# Recognition of an OmpA-like domain by a helical minibinder

The target is an OmpA-like domain-containing protein from Comamonadaceae, possibly represented here by a single domain.

Target sequence: MIYFDYNSSEIKPEGVELIDAHARFLIANKTRQVSLEGHTDERGGREFNLALGQKRAEAVRTRMRLQGVTDIQMEAVSFGKEKPAAAGNDDAAHAQNRRAEINYAR

Starting binder, 91 residues: MSEEDVERIIRLLRKIAERGNAGIARRAEKLIEVFERSRDLEEIWKAQKELNEEMMRYMKSENYDTSVVKPFEQLRPLVRRVISEELEAQQ

Predicted starting complex, target first:
Amino acid sequence: MIYFDYNSSEIKPEGVELIDAHARFLIANKTRQVSLEGHTDERGGREFNLALGQKRAEAVRTRMRLQGVTDIQMEAVSFGKEKPAAAGNDDAAHAQNRRAEINYAR
Amino acid sequence: MSEEDVERIIRLLRKIAERGNAGIARRAEKLIEVFERSRDLEEIWKAQKELNEEMMRYMKSENYDTSVVKPFEQLRPLVRRVISEELEAQQ
């Protein structure tokens, strides 16, 4: 998972390293499919959070494409705050929910 | 790609078309047409991408029918699997 700060879609340095590792795998395995799924914590409205989640997923997709991953291998979608990874509204739950998931097809 | 997978995908797309708005229905019907006719991988990928984008627009609306989400989430992995299997067959 790629984690984000509050209201940010910027990829942190440790996130760049993880994305690049996934990109190398996908480049070497051109039949593999990945879903890039953006999420937020529960604060804010549904529309804002769907847009922020989409920006997070697209940031990961854009980085992977720059590394050479082909468009047919990727999709980018957002769920905003609708699919939390952690229940609750404390700082730890918020940090876990501010994420982009890198999910491989079965 | 197996006919079982195609039939399941089409059933999910029909549910999505019934539960979504007109834009969702048009995108779902387009993907049905691709699966019924050409089954071309670029056409499948593009039609799924357009459905995803329309779904994101629909989910932003105040009145979207949340019941569309489950069949949409069941659909996406199946389509990705079909793309992967067809790419492998083309080796």
């Amino acid at each position: 998972m790629i984690y984000f700060d509050y209201n940010s879609s910027e990829i942190k340095p440790e996130g760049v390293e993880l994305i690049d590792a996934h990109a190398r795998f996908l480049i070497a395995n051109k039949t593999r499919q990945v879903s890039l799924e953006g999420h937020t914590d529960e604060r804010g409205g549904r529309e804002f959070n769907l847009a922020l989640g989409q920006k997070r997923a697209e940031a990961v997709r854009t980085r992977m494409r720059l590394q050479g991953v082909t468009d047919i291998q990727m999709e980018a979608v957002s769920f905003g705050k609708e699919k939390p990874a952690a229940a609750g509204n404390d700082d730890a739950a918020h940090a876990q929910n501010r994420r982009a998931e890198i999910n491989y097809a079965r | 790609m197996s006919e079982e997978d195609v039939e399941r995908i089409i059933r999910l797309l029909r549910k999505i078309a019934e539960r979504g708005n007109a834009g969702i229905a048009r995108r779902a019907e387009k993907l049905i047409e691709v699966f019924e006719r050409s089954r071309d991988l670029e056409e499948i990928w593009k039609a799924q991408k357009e459905l995803n984008e329309e779904m994101m627009r629909y989910m932003k609306s105040e009145n979207y029918d949340t019941s569309v989400v489950k069949p949409f989430e069941q659909l996406r992995p199946l389509v990705r699997r079909v793309i992967s299997e067809e790419l492998e067959a083309q080796q």

The target's site centres on strand residues S35, E37, E75 and V77, bordered by helical residues (R46, E47, L50, D71, I72) and loop residues (T31, Q33, F79, E82, K83). The binder meets it with helices 3 and 4 and the loop between them.

All structures and binding effects described here are computed, not measured in a laboratory. Each variant is built on and compared with the incumbent, the best design so far, which is initially the starting binder.

## 1. E62K+R76P+R80M

As far as binding goes, E62K+R76P+R80M is predicted to be severely detrimental. In the incumbent, R76 and R80 of helix 4 form salt bridges with target E75, and R76 also with target E37, while loop residue E62 only grazes target R46. The variant cannot be placed reliably. Lost charge pairing and a helix-distorting proline are both plausible causes.

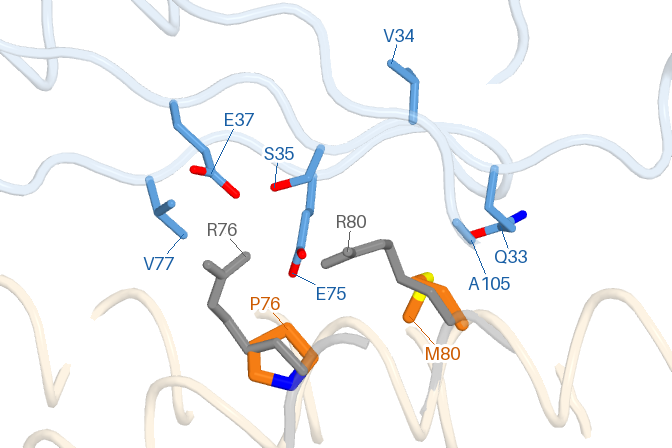
R76P and R80M laid onto the incumbent's pose near target S35, E37 and E75, with old side chains gray, new ones orange and target residues blue. The close-ups each come from a single predicted structure, whose polar contacts are dashed; the text follows the consensus of the predictions, so the two can differ.

## 2. R76K+R81K

Under R76K+R81K, interaction with the target is expected to be strongly disfavoured, and no dependable pose emerges. R81 lies at the margin, by target R106, whereas R76 adds a hydrogen bond with target S35 to its salt bridges. Lysine keeps the charge but may lack the reach and multiple donors needed to serve all three partners.

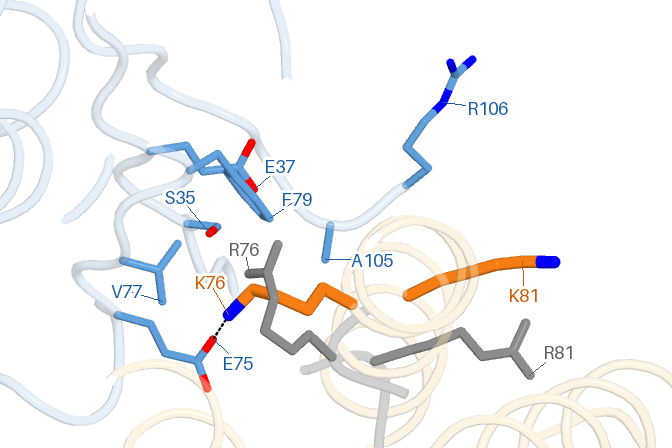
R76K and R81K with target S35, E37, E75 and R106.

## 3. W45K+S84T+L87M

For W45K+S84T+L87M, modelled binding worsens greatly. W45 in helix 3 rests against target D71 and I72 and hydrogen-bonds to the backbone of target D71 and M74. In helix 4, S84 bonds to the backbone of target T31, and L87 leans on that residue. The variant's placement is uncertain, and no single substitution can be blamed.

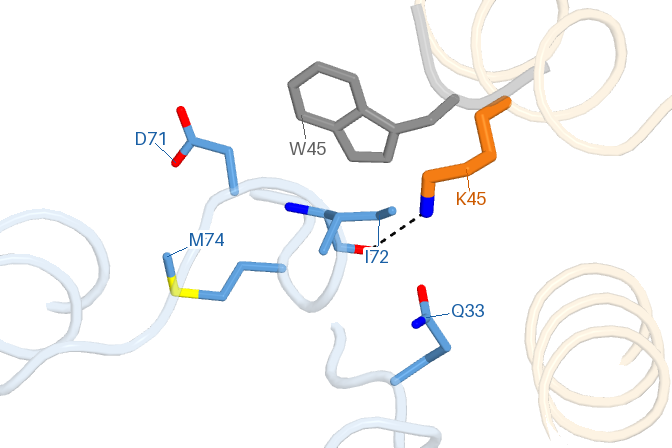
W45K with target Q33, D71, I72 and M74.

## 4. E73L+R76E+E88Q

The computed reading of E73L+R76E+E88Q is a probable large loss in affinity. These helix 4 substitutions remove E73's salt bridge with target K83, reverse the charge facing target E37 and E75, and neutralize a residue resting on target T31. Repulsion at position 76 is a reasonable suspect, though there is no trustworthy complex to inspect.

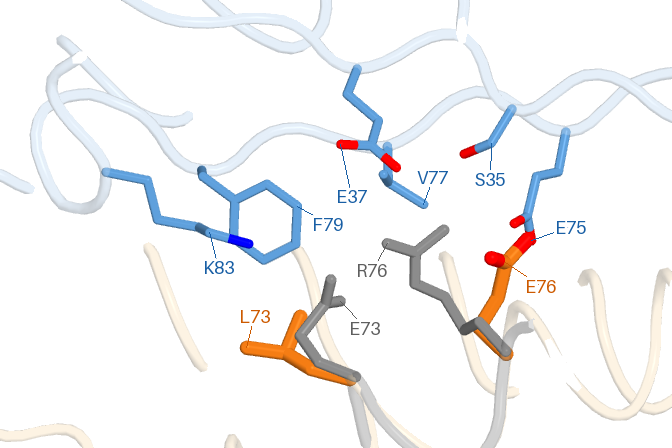
E73L and R76E laid onto the incumbent's pose beside target E37, E75, F79 and K83.

## 5. K60Y+I83S

K60Y+I83S is predicted to be highly unfavourable for binding and yields no reliable arrangement. K60 in helix 3 lies against target E47 and L50, and I83 in helix 4 against target Q33. A rigid ring may crowd the first contact, while a small serine may leave the second unfilled.

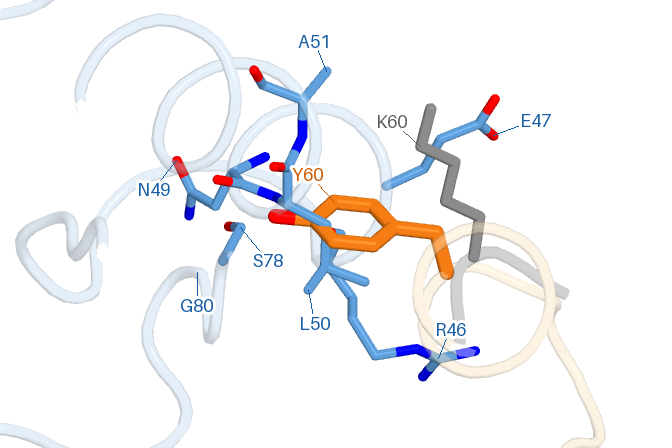
K60Y laid onto the incumbent's pose near target R46, E47 and L50.

## 6. S61D+E62F+L87V

In terms of predicted binding, S61D+E62F+L87V is detrimental. The backbone of loop residue S61 hydrogen-bonds to target R46; D61 loses that bond and sits near the like-charged target E47, a possible source of repulsion. F62 finds no lasting partner, V87 keeps the contact with target T31, and binder Y64 moves from target R46 to target F79 and E82.

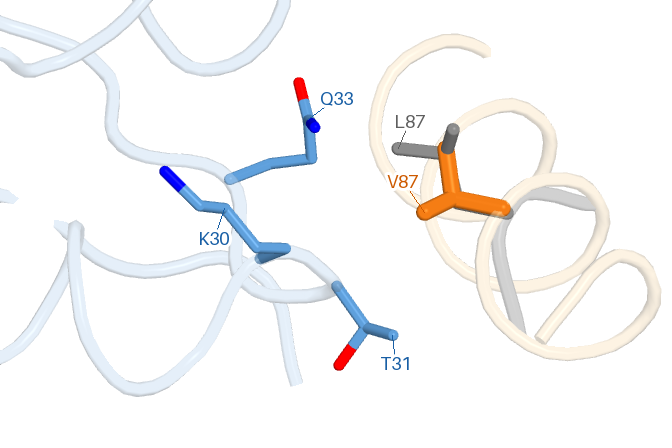
L87V with target K30, T31 and Q33.

## 7. L41N+K60G+E73R+R81F

With L41N+K60G+E73R+R81F, the interaction is expected to be heavily disfavoured, and the pose is unresolved. L41 and R81 are peripheral, brushing target I72 and R106 respectively. Glycine at 60 removes the side chain facing target E47 and L50 and may loosen helix 3, while arginine at 73 would confront the positive target K83.

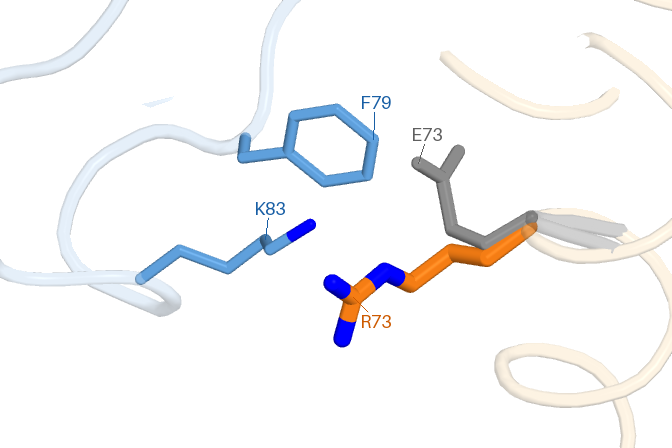
E73R laid onto the incumbent's pose beside target F79 and K83.

## 8. E42D+M59I+R80I+L87Y

The modelled consequence of E42D+M59I+R80I+L87Y is much poorer binding, without a credible pose. In helix 3, E42 skims target I72, while M59 contacts target L50 and bonds through its backbone to target R46. Isoleucine at 80 cannot pair with target E75, and tyrosine at 87 adds bulk beside target T31. Their contributions cannot be separated.

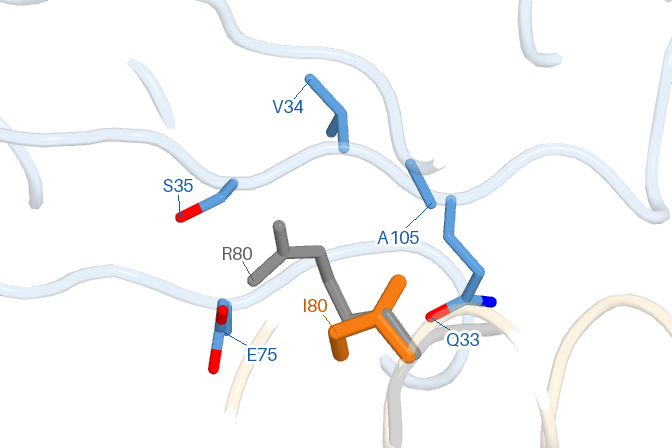
R80I laid onto the incumbent's pose near target Q33, S35 and E75.

## 9. W45K+S61Y+Y64D+R76V

For W45K+S61Y+Y64D+R76V, the prediction is probably a large loss in affinity. The substitutions alter the helix 3 contact with target D71 and I72, two loop contacts with target R46, and the salt bridges from position 76. No convincing complex forms. Valine's inability to pair with target E37 and E75 is one plausible reason.

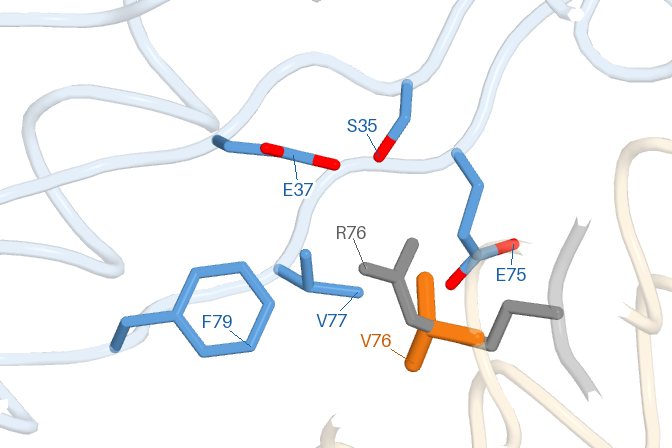
R76V with target S35, E37, E75 and V77.

## 10. E62L+R76W+R80A+I83K

E62L+R76W+R80A+I83K is computed to be very unfavourable for binding, leaving the pose undetermined. Both arginines that pair with target E75 disappear, along with the isoleucine against target Q33 and a marginal glutamate by target R46. Every replacement of R76 so far accompanies a steep decline, which suggests that arginine matters here. The starting binder remains the incumbent.

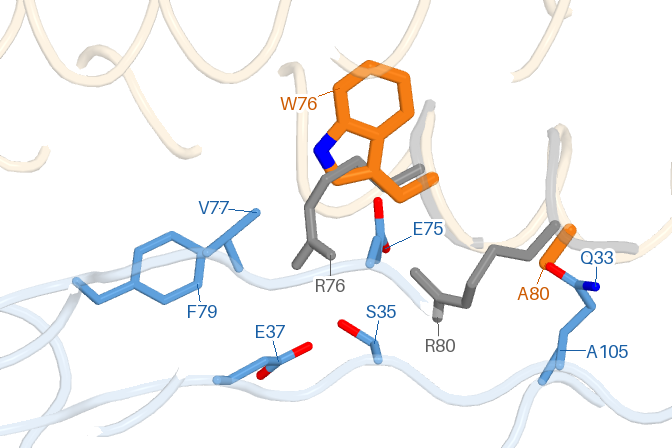
R76W and R80A laid onto the incumbent's pose near target S35, E37 and E75.

## 11. R19E+T66K

As far as modelled binding goes, R19E+T66K is beneficial, and the variant becomes the incumbent. Neither position 19 in helix 1 nor position 66 in helix 4 holds a persistent target contact, before or after, and binder Y64 loses its contact with target R46. The contacts do not explain the gain.

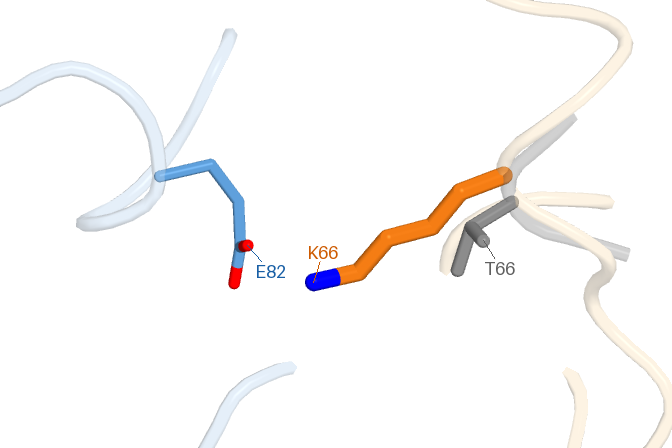
T66K with target E82.

## 12. W45K+K60A+E62D

Under W45K+K60A+E62D, the interaction is predicted to be favoured, and all three substitutions carry forward. K45 retains the contacts with target I72 and the backbone of target M74, gives up target D71, and adds hydrogen bonds to target Q33 and the backbone of target I72. A flexible, positive donor appears to suit these exposed carbonyls, so lysine alone is unlikely to explain variants 3 and 9.

A60 keeps target E47 but releases target L50, D62 stays marginal, and binder M56 shifts from target S78 to Q54. No substitution can take sole credit.

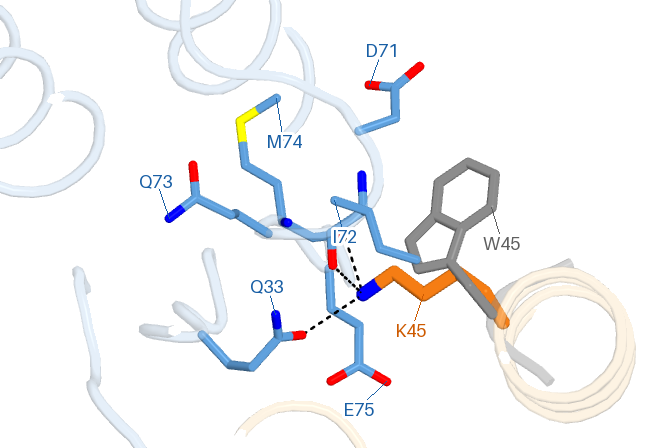
W45K with target Q33, D71, I72 and M74.

## 13. D5L

With D5L, computed binding improves, giving a new incumbent. Position 5 in helix 1 has no sustained target contact as either residue, so the interface offers no explanation. Leucine's greater helix propensity may help the binder's own fold.

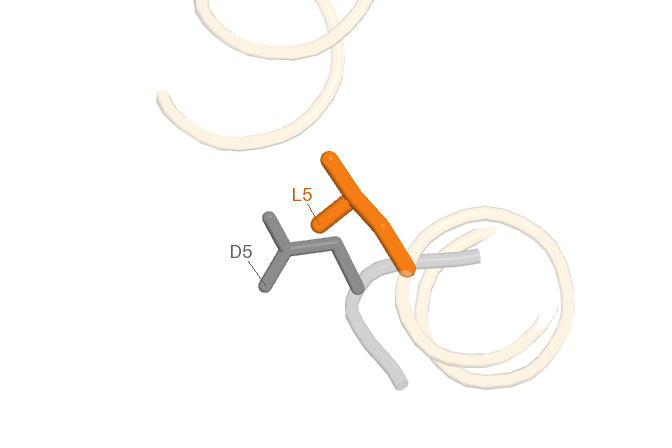
D5L, with no target residue close enough to be drawn.

## 14. K30R+K45Y+S84T+L87M

The modelled verdict on K30R+K45Y+S84T+L87M is a probable loss in affinity, and the incumbent stands. Y45 recovers tryptophan-like contacts with target D71, I72 and M74. T84 keeps the hydrogen bond to the backbone of target T31, M87 still rests on that residue, and binder position 30 in helix 2 stays off the interface. With contacts preserved, the cause is unclear, although S84T+L87M also features in variant 3.

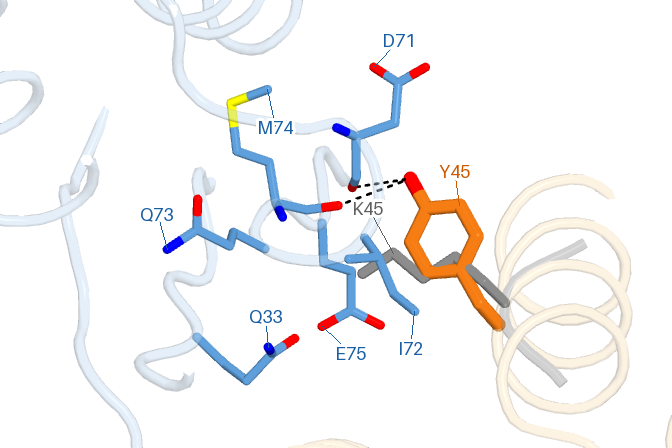
K45Y with target D71, I72 and M74.

## 15. E73N

E73N is predicted to be unfavourable for binding and is not retained. Asparagine removes a like-charge approach to target E37, but it only brushes target F79, against which glutamate lies. The longer side chain's packing, and perhaps its charge near target K83, seems to outweigh the repulsion.

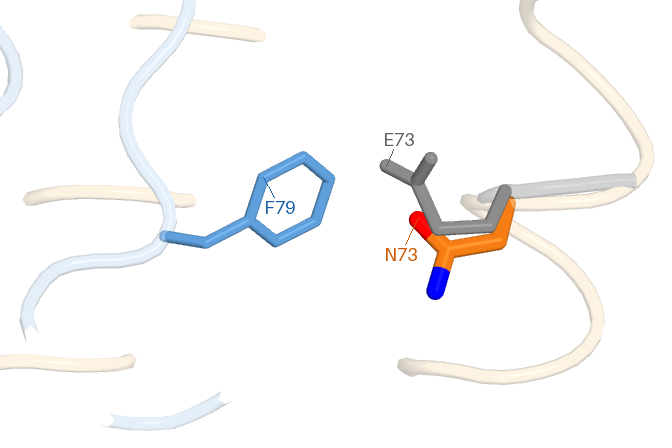
E73N with target F79.

## 16. R80I

For predicted binding, R80I is severely detrimental, so arginine stays. Isoleucine still contacts target Q33 and S35 and adds target A105, but the salt bridge with target E75 is gone. Elsewhere, binder F72 and E73 gain packing on target F79 and K83 respectively, while M56 loses target L50. This isolated substitution suggests that extra packing cannot replace the charge pair, consistent with variants 1, 8 and 10.

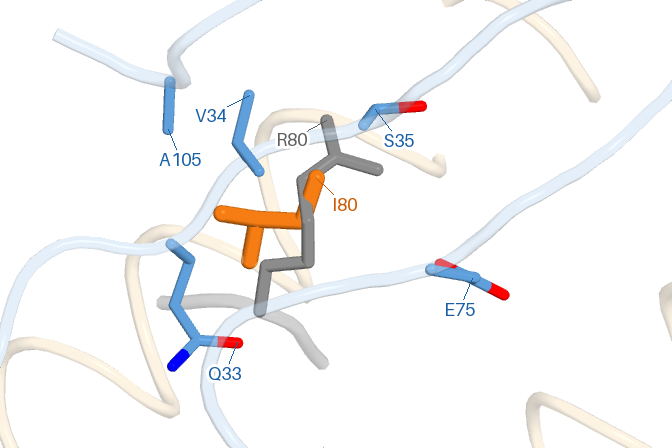
R80I with target Q33, S35, E75 and A105.

## 17. R37E+D62E+V69L+P71Y

Under R37E+D62E+V69L+P71Y, the interaction is expected to be favoured, and this variant becomes the incumbent. In helix 4, L69 reaches target F79, which valine does not, and loop residue Y64 gains a contact with target E82. The restored E62 remains marginal, and binder positions 37 and 71 have no stable target partner. Covering the aromatic ring and removing a helical proline may both help, but neither is tested alone.

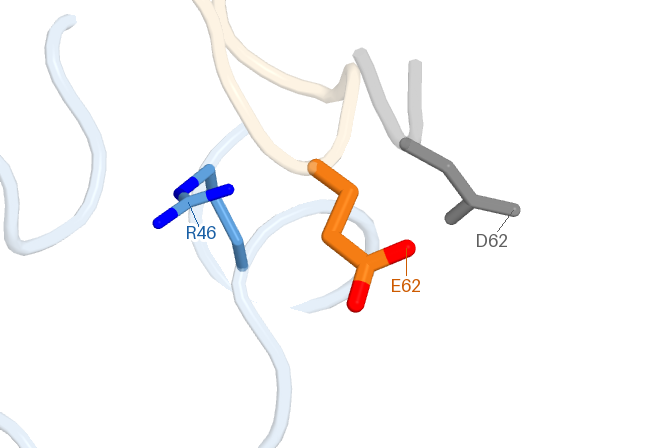
D62E with target R46.

## 18. S61K

With S61K, modelled binding holds about level, and the incumbent is kept. K61 loses serine's backbone hydrogen bond to target R46 and merely grazes that residue, which binder Y64 also releases. These loop contacts therefore appear to contribute little, or to be offset in ways the contacts do not reveal.

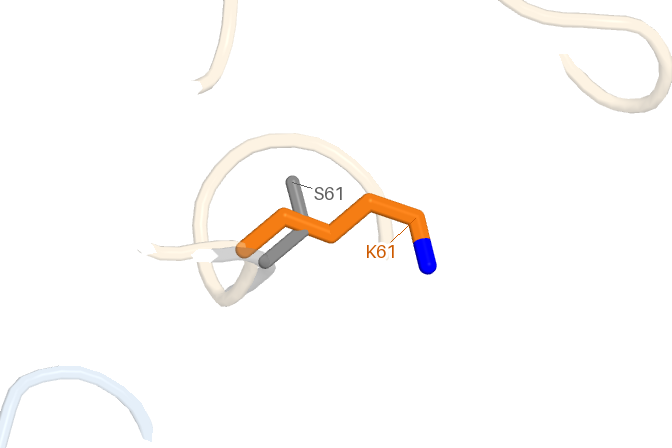
S61K, with no target residue close enough to be drawn.

## What the target asks of a binder

The best design is variant 17, which differs from the start by D5L+R19E+R37E+W45K+K60A+T66K+V69L+P71Y. Its predicted binding is far better, and its interface is modelled with confidence.

Final sequence: MSEELVERIIRLLRKIAEEGNAGIARRAEKLIEVFEESRDLEEIKKAQKELNEEMMRYMASENYDKSVLKYFEQLRPLVRRVISEELEAQQ

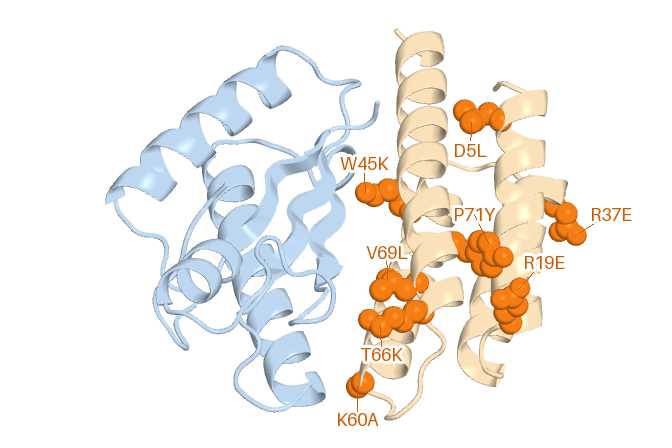
The final complex, with the target pale blue, the binder pale orange and side chains that differ from the start as orange spheres.

The predictions favour arginines at binder positions 76 and 80, facing the acidic strand surface of target E37 and E75. The evidence is direct for R80 and consistent, though never isolated, for R76. Nearby, N52 supplies another hydrogen bond to target E75.

Around this polar centre, the favoured design covers target F79 with M59, L69, F72 and E73, the last also pairing with target K83, and covers target L50 with M56 and M59. It offers a lysine donor at 45 to the target's backbone and a small alanine at 60, and retains I83, S84 and L87 against target Q33 and T31. Position 61 tolerates lysine, and positions away from the interface, such as 5, can matter too.

The predictions argue against replacing either arginine, even with lysine at 76, against shortening E73 to asparagine, and, more tentatively, against placing an acid at 61 beside target E47.